# Nanobody against an XRE-family transcriptional regulator from Conexibacter

Target, transcriptional regulator, XRE family, from Conexibacter: MEHGVITITTADRLAFGRAVRELRGRRGMSLSELGRATLVHEGYLGAVERAEVEPTLRTMVRVAGGLGVPLSVLVERYETRRRAADGGGRDGGA

Binder, the starting nanobody, with both chains numbered sequentially from their first residue: QVQLVESGGGLVQAGGSLRLSCAASESSGSISLMGWFRQAPGPEREFVATIRVSDGSTYYRNSVKGRFTISRDNAKNTVYLQMNNMKPEDTAVYYCAASIPSGYAPGEGEVYWGQGTQVTVSS

Predicted complex (target, then binder):
Amino acid sequence: MEHGVITITTADRLAFGRAVRELRGRRGMSLSELGRATLVHEGYLGAVERAEVEPTLRTMVRVAGGLGVPLSVLVERYETRRRAADGGGRDGGA
Amino acid sequence: QVQLVESGGGLVQAGGSLRLSCAASESSGSISLMGWFRQAPGPEREFVATIRVSDGSTYYRNSVKGRFTISRDNAKNTVYLQMNNMKPEDTAVYYCAASIPSGYAPGEGEVYWGQGTQVTVSS
């Protein structure tokens, strides 16, 4: 990571999107249902889960709220997956 | 801009009922969702209930299903939250929210919030 500019990588977006999908799946929620619970457009939530966009802090807070968990829980799932991707990325790619 | 005004909060005994109202002071044909959120002591504002303007379909947080009912008066652009069988854990500031879609990218849409109304459930 270069000093002066912090850049979100594809691995970061993937880990976050998978964390959202994991927690949504545990609650049995469709993207439409999460969109209703968060007031975030369901198409945008889909793009977040597919790592097509970098979510704002506002989106992260709203998503955690809609999932019924503290933001720290969502971030912990992201961090766990991000660390796994670092190890797994050496072995498998993608 | 959409301005939202909540009313109906107050003090209630456990097992009691309250009805919240939220009026949009400016009508907007582009409001897609309206709903209620709440914030107890702690960092998170949590989802309670939403209603989709286009078809009236509703969605609830699991812990309030069967106790709370969201409804909308289309003529007055007003949503209501009927809260029955209230419990101490329902104590919170309740916020009305409205979502206006603004397109997909970056695209969570614009969300407007009321100022909140205190609901306190005593045991």
């Amino acid at each position: 990571m270069e000093h002066g500019v912090i850049t979100i990588t594809t691995a970061d977006r993937l880990a976050f999107g998978r964390a959202v999908r994991e927690l949504r799946g545990r609650r049995g929620m469709s993207l439409s249902e999460l969109g209703r619970a968060t007031l975030v457009h369901e198409g945008y939530l889909g793009a977040v889960e597919r790592a097509e966009v970098e979510p704002t802090l506002r989106t992260m807070v709203r998503v955690a709220g809609g999932l019924g968990v503290p933001l720290s829980v969502l971030v912990e799932r992201y961090e766990t997956r991000r660390r796994a991707a670092d190890g797994g990325g050496r072995d498998g790619g993608a | 801009q959409v301005q939202l005004v909540e009313s109906g909060g107050g003090l209630v005994q456990a097992g009691g009922s309250l009805r919240l109202s939220c009026a949009a002071s400016e009508s907007s044909g582009s409001i897609s969702l309206m709903g209620w959120f709440r914030q107890a002591p702690g960092p998170e504002r949590e989802f309670v209930a939403t209603i989709r303007v286009s078809d009236g379909s509703t969605y609830y947080r699991n812990s309030v299903k069967g106790r709370f009912t969201i409804s909308r008066d289309n003529a007055k652009n007003t949503v209501y939250l009927q809260m029955n069988n209230m419990k101490p854990e329902d104590t919170a500031v309740y916020y009305c929210a409205a979502s206006i879609p603004s397109g997909y990218a970056p695209g969570e849409g614009e969300v407007y919030w009321g100022q909140g109304t205190q609901v306190t459930v005593s045991s």

Everything below, structures and effects on binding alike, was computed by models, and no experiment has yet tested any of it.

## The middle of CDR3

The first variant carried P106->Y, in the middle of the binder's CDR3. The starting nanobody could not be placed reliably on the target, so what P106 touched was unknown. Here is the call for P106->Y: predicted binding was up, and the edit joined the baseline. Y106 made only light contact with the target's Y44. A large aromatic side chain probably offered more to hold on to than proline did, though so slight a contact explains little.

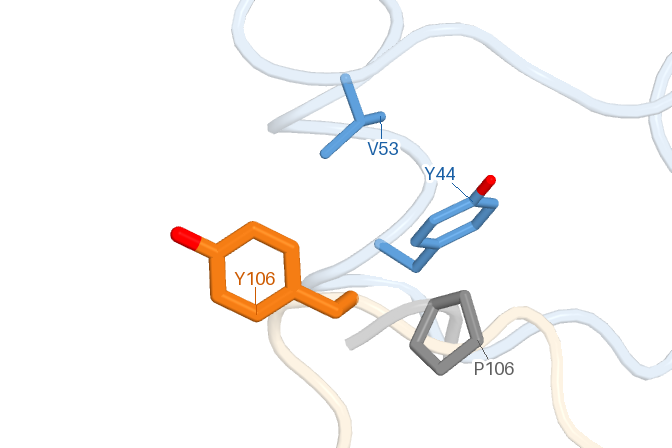
P106->Y, with the old binder side chain in gray, the new one in orange and the target's Y44 and V53 in blue. Throughout, dashed lines are the polar contacts of just the one model drawn; the text follows the consensus of the predictions, so the two can differ.

## CDR1 and CDR2 around the target's R36

The next variant carried Y59->K in CDR2. In the baseline, Y59 lay against the target's E33 and R36. Computationally, the binder carrying Y59->K bound far less favorably than the baseline, which stayed as it was. The variant had no dependable placement, so no new contacts can be described. Lysine lacks tyrosine's ring and brings a positive charge near R36, which may have hurt.

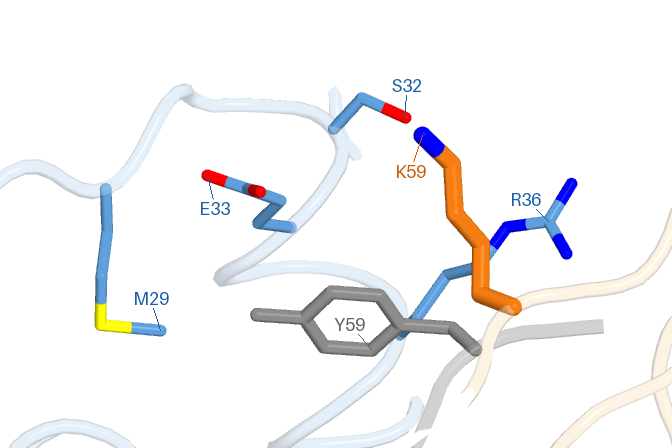
Y59->K, shown with the target's M29, S32, E33 and R36.

L33->F + A97->V came next. L33, in CDR1, packed against the target's R36 and L39, while A97, in CDR3, just reached L39. Predicted engagement of the target by the L33->F + A97->V variant waned sharply, and the baseline was kept. Again the binder could not be placed with confidence. Both new side chains are bulkier, so crowding is a possible reason, but the pair cannot be separated.

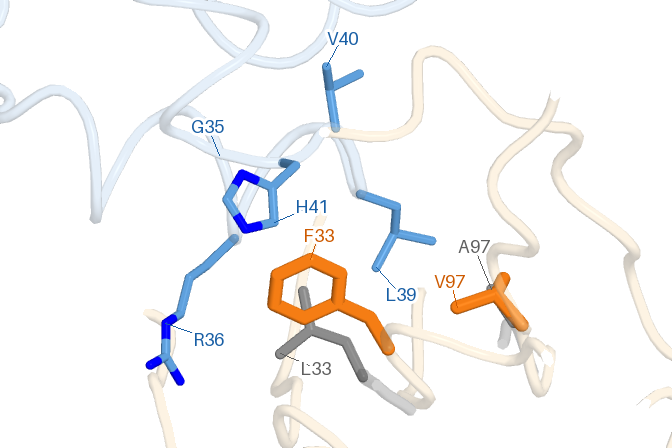
L33->F + A97->V, shown with the target's G35, R36, L39, V40 and H41.

Another variant combined L33->Y + E110->K. L33 had the same contacts as before, and E110, in CDR3, formed a salt bridge with the target's R58. It seems from the predictions that the L33->Y + E110->K variant bound the target less strongly than the baseline, which did not change. No reliable placement emerged. Lysine at 110 would put a positive charge where a negative one had paired with R58, a likely cost, though L33->Y may have contributed.

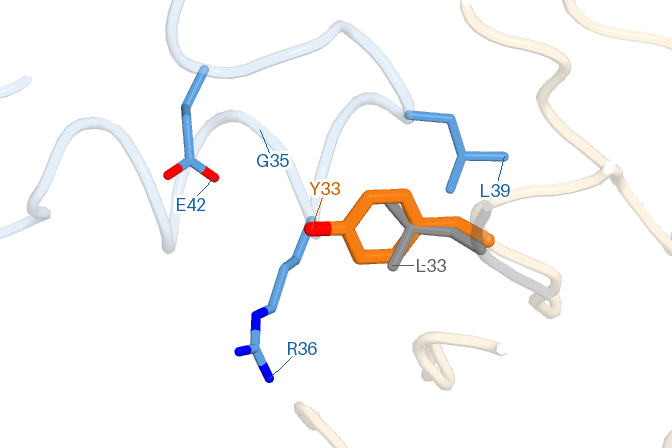
L33->Y, shown with the target's G35, R36, L39 and E42.

Y59->H + S99->G followed. Y59 still rested on the target's E33 and R36. S99, in CDR3, packed against L39, and its side chain hydrogen-bonded to that residue's backbone. Once Y59->H + S99->G was adopted, the binder was predicted to hold the target much more loosely, so neither edit was carried forward. The new contacts could not be resolved. Glycine has no side chain with which to keep the S99 hydrogen bond, and histidine is smaller than tyrosine; either could have mattered.

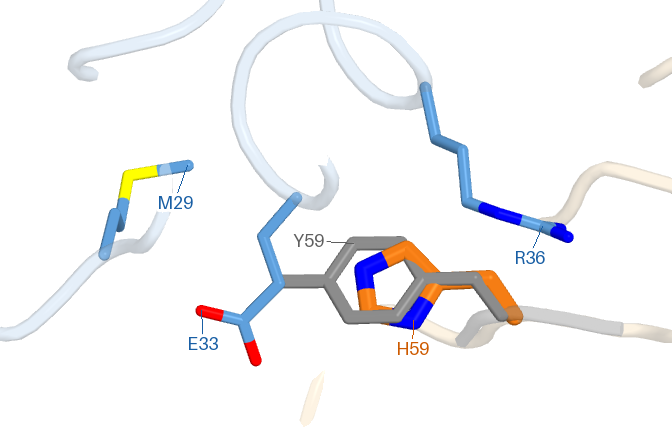
Y59->H, shown with the target's M29, E33 and R36.

Y59->I tested the position alone, replacing the same tyrosine beside E33 and R36. The model said Y59->I weakened the interface with the target, and the baseline kept its tyrosine. The variant had no trustworthy placement. Isoleucine is hydrophobic but has neither a ring nor a polar group, so it was probably a poorer partner for two charged residues.

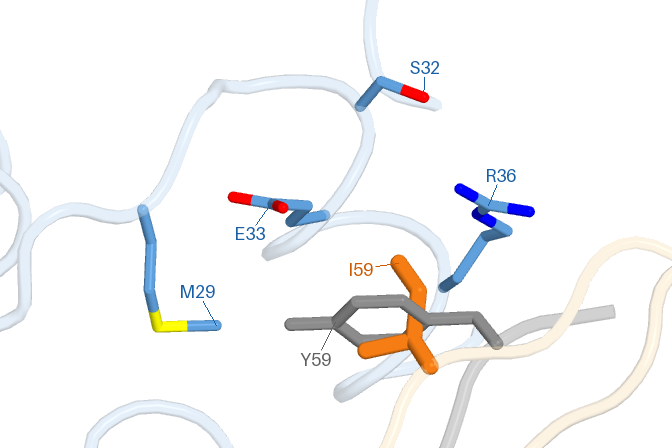
Y59->I, shown with the target's M29, S32, E33 and R36.

## CDR3 between the target's L39 and Y44

G109->S + V111->I sat near the end of CDR3. G109 lightly touched the target's R58, and V111 packed on L39 and R62. Here is the call for G109->S + V111->I: predicted binding was flat, and the baseline was retained. S109 made slight contact with L39, H41 and R62 instead, while I111 kept both of valine's partners. Valine and isoleucine are similar hydrophobic side chains, which fits the small effect.

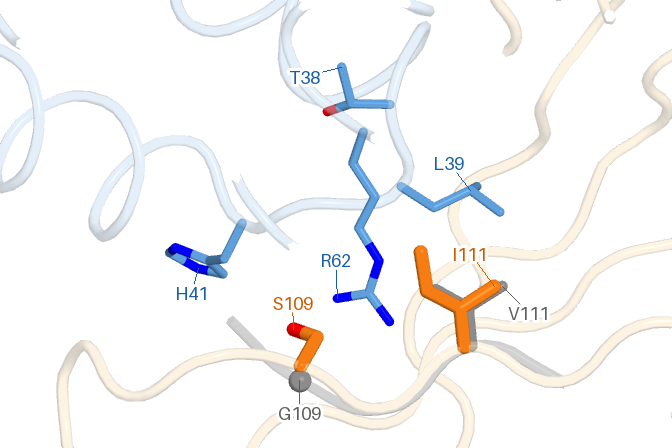
G109->S + V111->I, shown with the target's T38, L39, H41 and R62.

Y104->S + G107->D changed two positions with little contact: Y104 had no steady partner, and G107 grazed the target's Y44. Computationally, the binder carrying Y104->S + G107->D bound favorably compared with the baseline, and it became the new one. S104 still had no steady partner, and D107 still only grazed Y44. The binder's E108 even lost its hydrogen bond and packing to T56. The contacts do not explain the predicted gain.

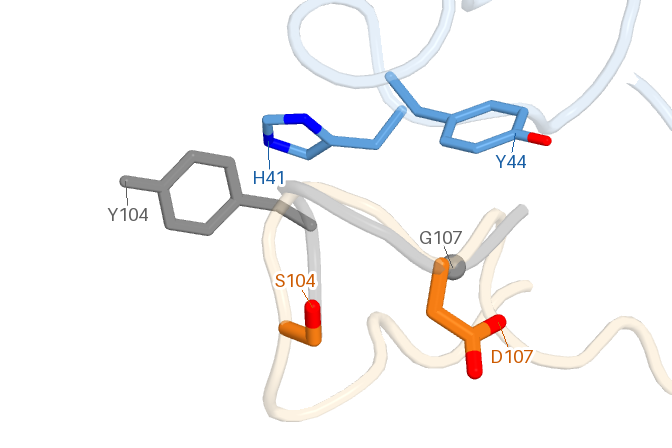
Y104->S + G107->D, shown with the target's H41 and Y44.

## CDR2 and CDR3 together

R52->L + Y59->I + S99->A + Y106->W spanned both loops. R52 hydrogen-bonded to the target's S32 and packed on R36 despite their like charges. Y59 lay on M29, E33 and R36, S99 touched L39 lightly, and Y106 packed on A47, E52 and V53 with a hydrogen bond to E52. Predicted engagement of the target by this four-edit variant waned, and the baseline stood. L52 only skimmed R36, I59 covered E33, R36 and A37, and A99 still touched L39 lightly. W106 kept only V53, while the binder's W113 newly packed on L39. The lost polar contacts of R52 and Y106 are a plausible cause, but the four edits cannot be ranked.

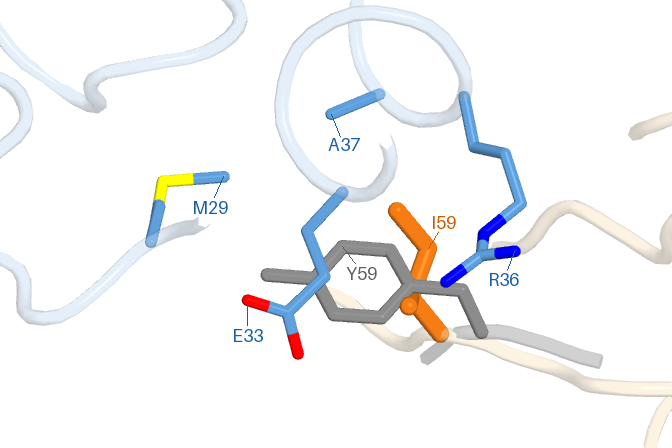
Y59->I, shown with the target's M29, E33, R36 and A37.

## CDR1 and CDR3 near the target's H41

S32->D + S102->P involved two binder serines, one in CDR1 and one in CDR3, neither with a steady target contact. It seems from the predictions that the S32->D + S102->P variant bound the target more strongly than the baseline, and it took over that role. D32 grazed the target's H41, and P102 packed on it. Elsewhere in the binder, F47 now packed on R36 and E108 formed a backbone-to-backbone hydrogen bond with H41, while V111 let go of R62. The added contact around H41 probably helped, with credit shared between the edits.

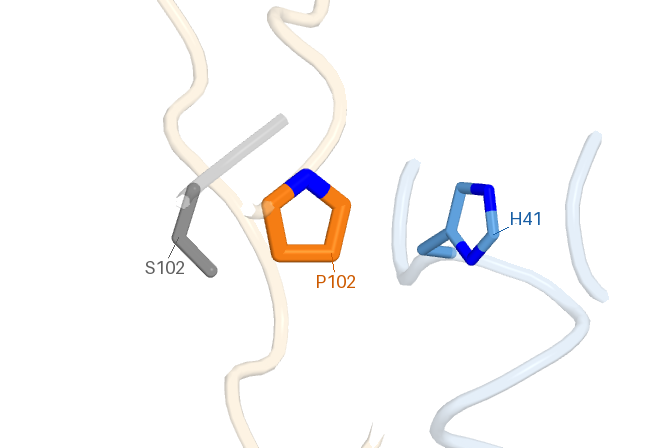
S102->P, shown with the target's H41.

L33->Y + A105->L returned to CDR1 along with a CDR3 position. L33 packed on the target's R36 and L39, and A105 lightly touched G43, Y44 and A47. Once L33->Y + A105->L was adopted, the binder was predicted to bind the target far more loosely, and the baseline remained. Y33 kept both of leucine's partners, L105 packed on G43, and V111 regained R62. But R52 lost its packing on R36 and its salt bridge with E42, and S57 lost its backbone hydrogen bond to R36. Those losses are the likelier reason, whichever edit caused them.

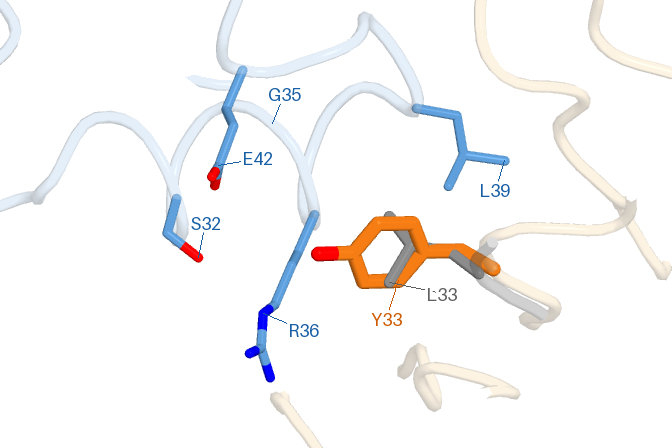
L33->Y, shown with the target's S32, G35, R36, L39 and E42.

## CDR2 along the target's R36

S57->T + T58->F + Y59->F + V111->F changed three neighbors in CDR2 and one CDR3 residue. S57 hydrogen-bonded to the target's R36 through both backbone and side chain, T58 skimmed R36, Y59 packed on E33 and R36, and V111 packed on L39. The model said this combination weakened the interface with the target, so the baseline was unchanged. Yet T57 kept both hydrogen bonds, F58 still skimmed R36, F59 added M29, F111 added R62, and E108 gained a salt bridge with R62. These contacts do not explain the predicted loss.

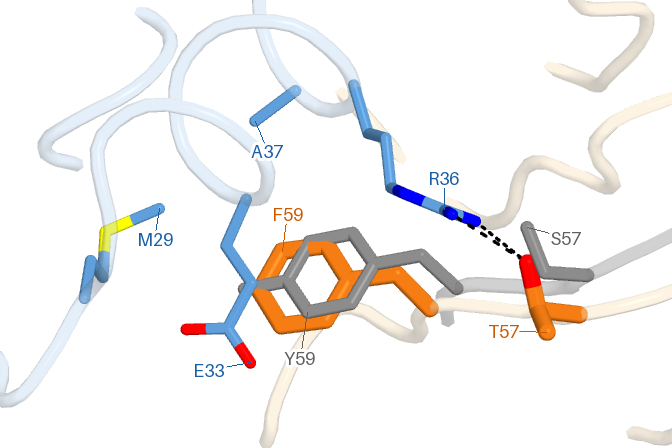
S57->T + Y59->F, shown with the target's M29, E33, R36 and A37.

T50->V was a lone edit at a CDR2 residue packed on the target's R36. Here is the call for T50->V: predicted binding was down, and T50 stayed in the baseline. V50 still packed on R36, but R52 lost its packing there and S57 its backbone hydrogen bond. Valine is close to threonine in size but lacks its hydroxyl, so the loss of polarity may have disturbed these neighbors.

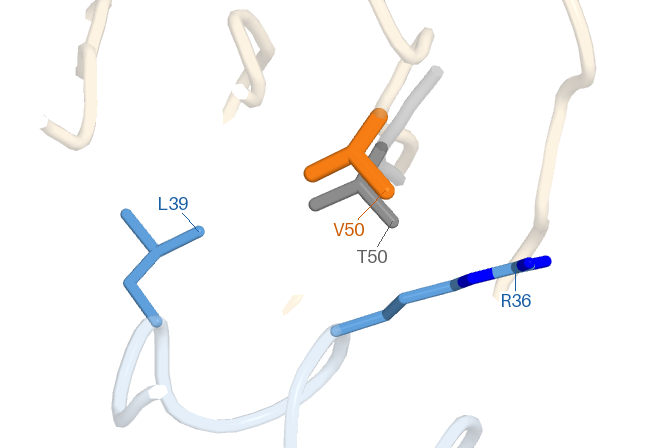
T50->V, shown with the target's R36 and L39.

## CDR3 beside the target's L39 and H41

S99->L + P101->K altered a residue that lightly touched the target's L39 and another that did the same with H41. Computationally, the binder carrying S99->L + P101->K bound comparably to the baseline, which was left alone. L99 packed on both L39 and H41, while K101 still only touched H41. Leucine's larger hydrophobic side chain suits L39, but the extra contact brought no predicted gain in this pairing.

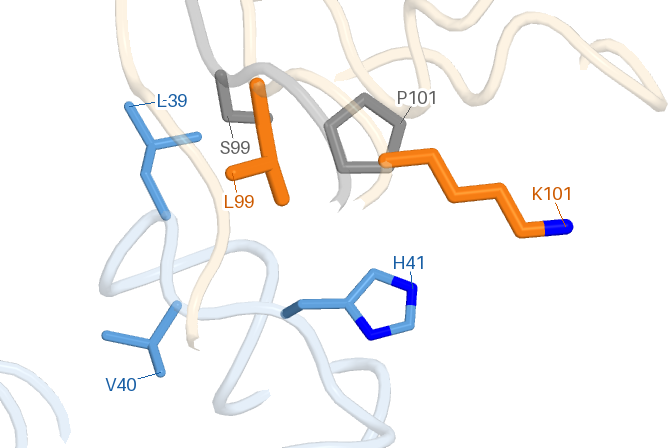
S99->L + P101->K, shown with the target's L39, V40 and H41.

## Position 59 of CDR2 and its surroundings

Y59->R + A105->E put a charge at each of two positions. Y59 packed on the target's E33 and R36, and A105 lightly touched G43, Y44 and A47. Predicted engagement of the target by the Y59->R + A105->E variant fell steeply, and neither edit was kept. R59 stayed on E33 and R36 and gained a salt bridge with E33. E105 packed on G43 and paired with the target's R50, but sat near the like-charged E52. V111 gained R62, and R52 lost its packing on R36. The new charge pairs evidently did not make up for what was lost, perhaps including tyrosine's ring.

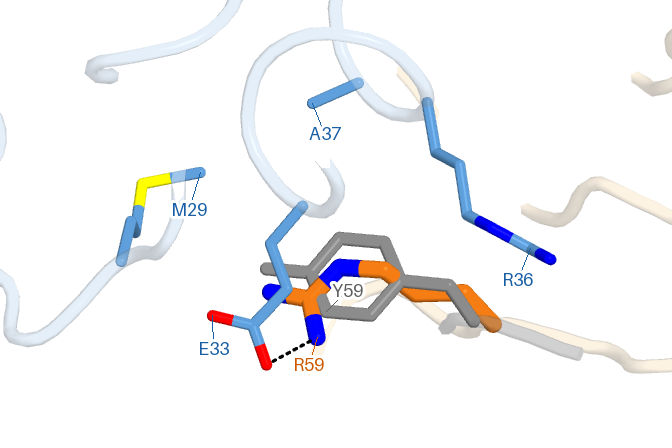
Y59->R, shown with the target's M29, E33, R36 and A37.

Y59->Q replaced that tyrosine, still packed on E33 and R36, with no other edit. It seems from the predictions that the Y59->Q variant bound the target far less strongly than the baseline, which kept Y59. Q59 touched the same two residues, while the binder's F47 lost its packing on R36. Glutamine is polar but has no ring, so polarity alone was probably not enough here.

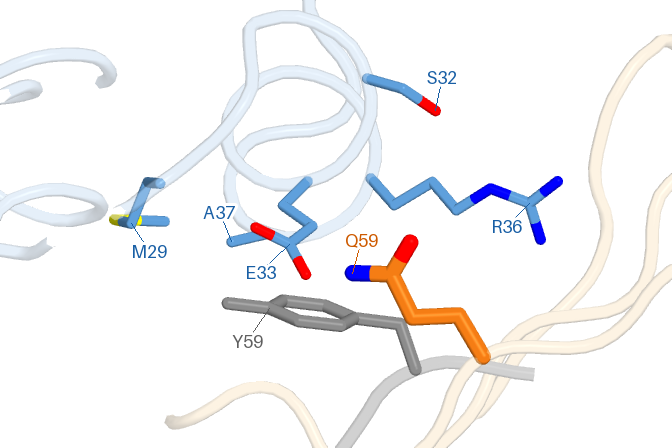
Y59->Q, shown with the target's M29, S32, E33, R36 and A37.

## CDR3 from L39 to E52

S99->L + I100->P + G103->R + E110->I was spread across CDR3. S99 lightly touched the target's L39; I100, G103 and E110 had no steady partner. Once these four edits were adopted, the binder was predicted to bind the target more tightly, and they entered the baseline. L99 packed on L39 and H41, and P100 formed a backbone hydrogen bond to H41. R103 and I110 still had no steady partner, while Y106 gained packing on E52 and a hydrogen bond to it. Hydrophobic contact at L39 may have helped, but L99 had brought no predicted gain beside K101, so the credit stays with the group.

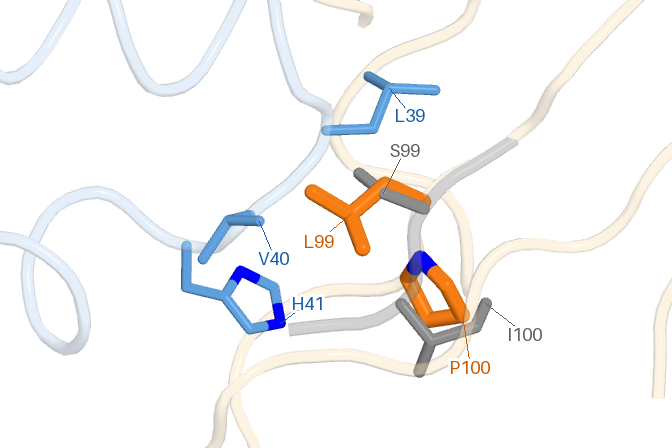
S99->L + I100->P, shown with the target's L39, V40 and H41.

This last variant was the overall best, predicted to bind far better than the starting nanobody and, unlike it, placed confidently on the target.

Final nanobody: QVQLVESGGGLVQAGGSLRLSCAASESSGSIDLMGWFRQAPGPEREFVATIRVSDGSTYYRNSVKGRFTISRDNAKNTVYLQMNNMKPEDTAVYYCAALPPPRSAYDEGIVYWGQGTQVTVSS

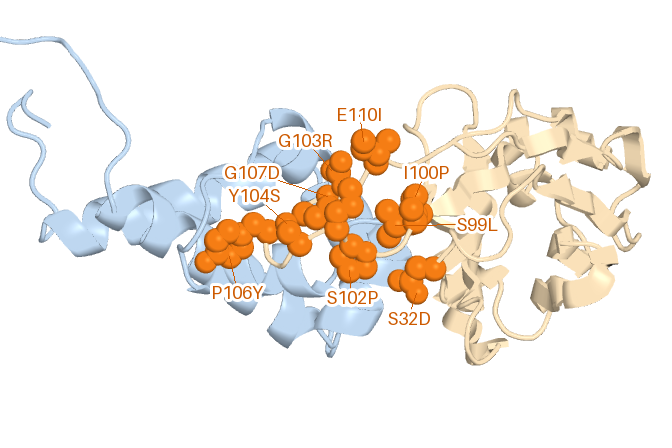
The whole final complex, with the target in pale blue, the binder in pale orange and the side chains that differ from the start as orange spheres.

## What this target wants from a binder

The predictions favored a CDR2 that surrounds the target's R36 with polar and aromatic groups. Y59 was the clearest case: lysine, isoleucine and glutamine each lowered predicted binding on their own, and histidine, arginine and phenylalanine did no better in combinations. A tyrosine, both aromatic and polar, looked best there. T50 was also worth keeping, since valine alone was worse. R52 paired with the target's E42 in the final model, and S57 hydrogen-bonded to R36.

Next to this, the target's L39 favored hydrophobic neighbors. L33 was best left as leucine, although phenylalanine and tyrosine were tried only alongside other edits. V111 also packed there, and isoleucine seemed tolerable. At position 99, leucine belonged to the best design, while glycine and alanine appeared only in weaker combinations.

Farther along CDR3, P100 and P102 met H41, and Y106 reached A47, E52 and V53. Tyrosine at 106 was favored over proline by a direct comparison; tryptophan lost the hydrogen bond to E52, in a variant with three other edits. E108 joined H41, Y44, R58 and T59, which makes an acidic residue there worth keeping.

The predictions advised against replacing Y59, and against trading T50's polarity for valine. They also gave reason for caution about enlarging or charging A105, or placing a positive charge at 110 near R58, though those edits were never tested alone.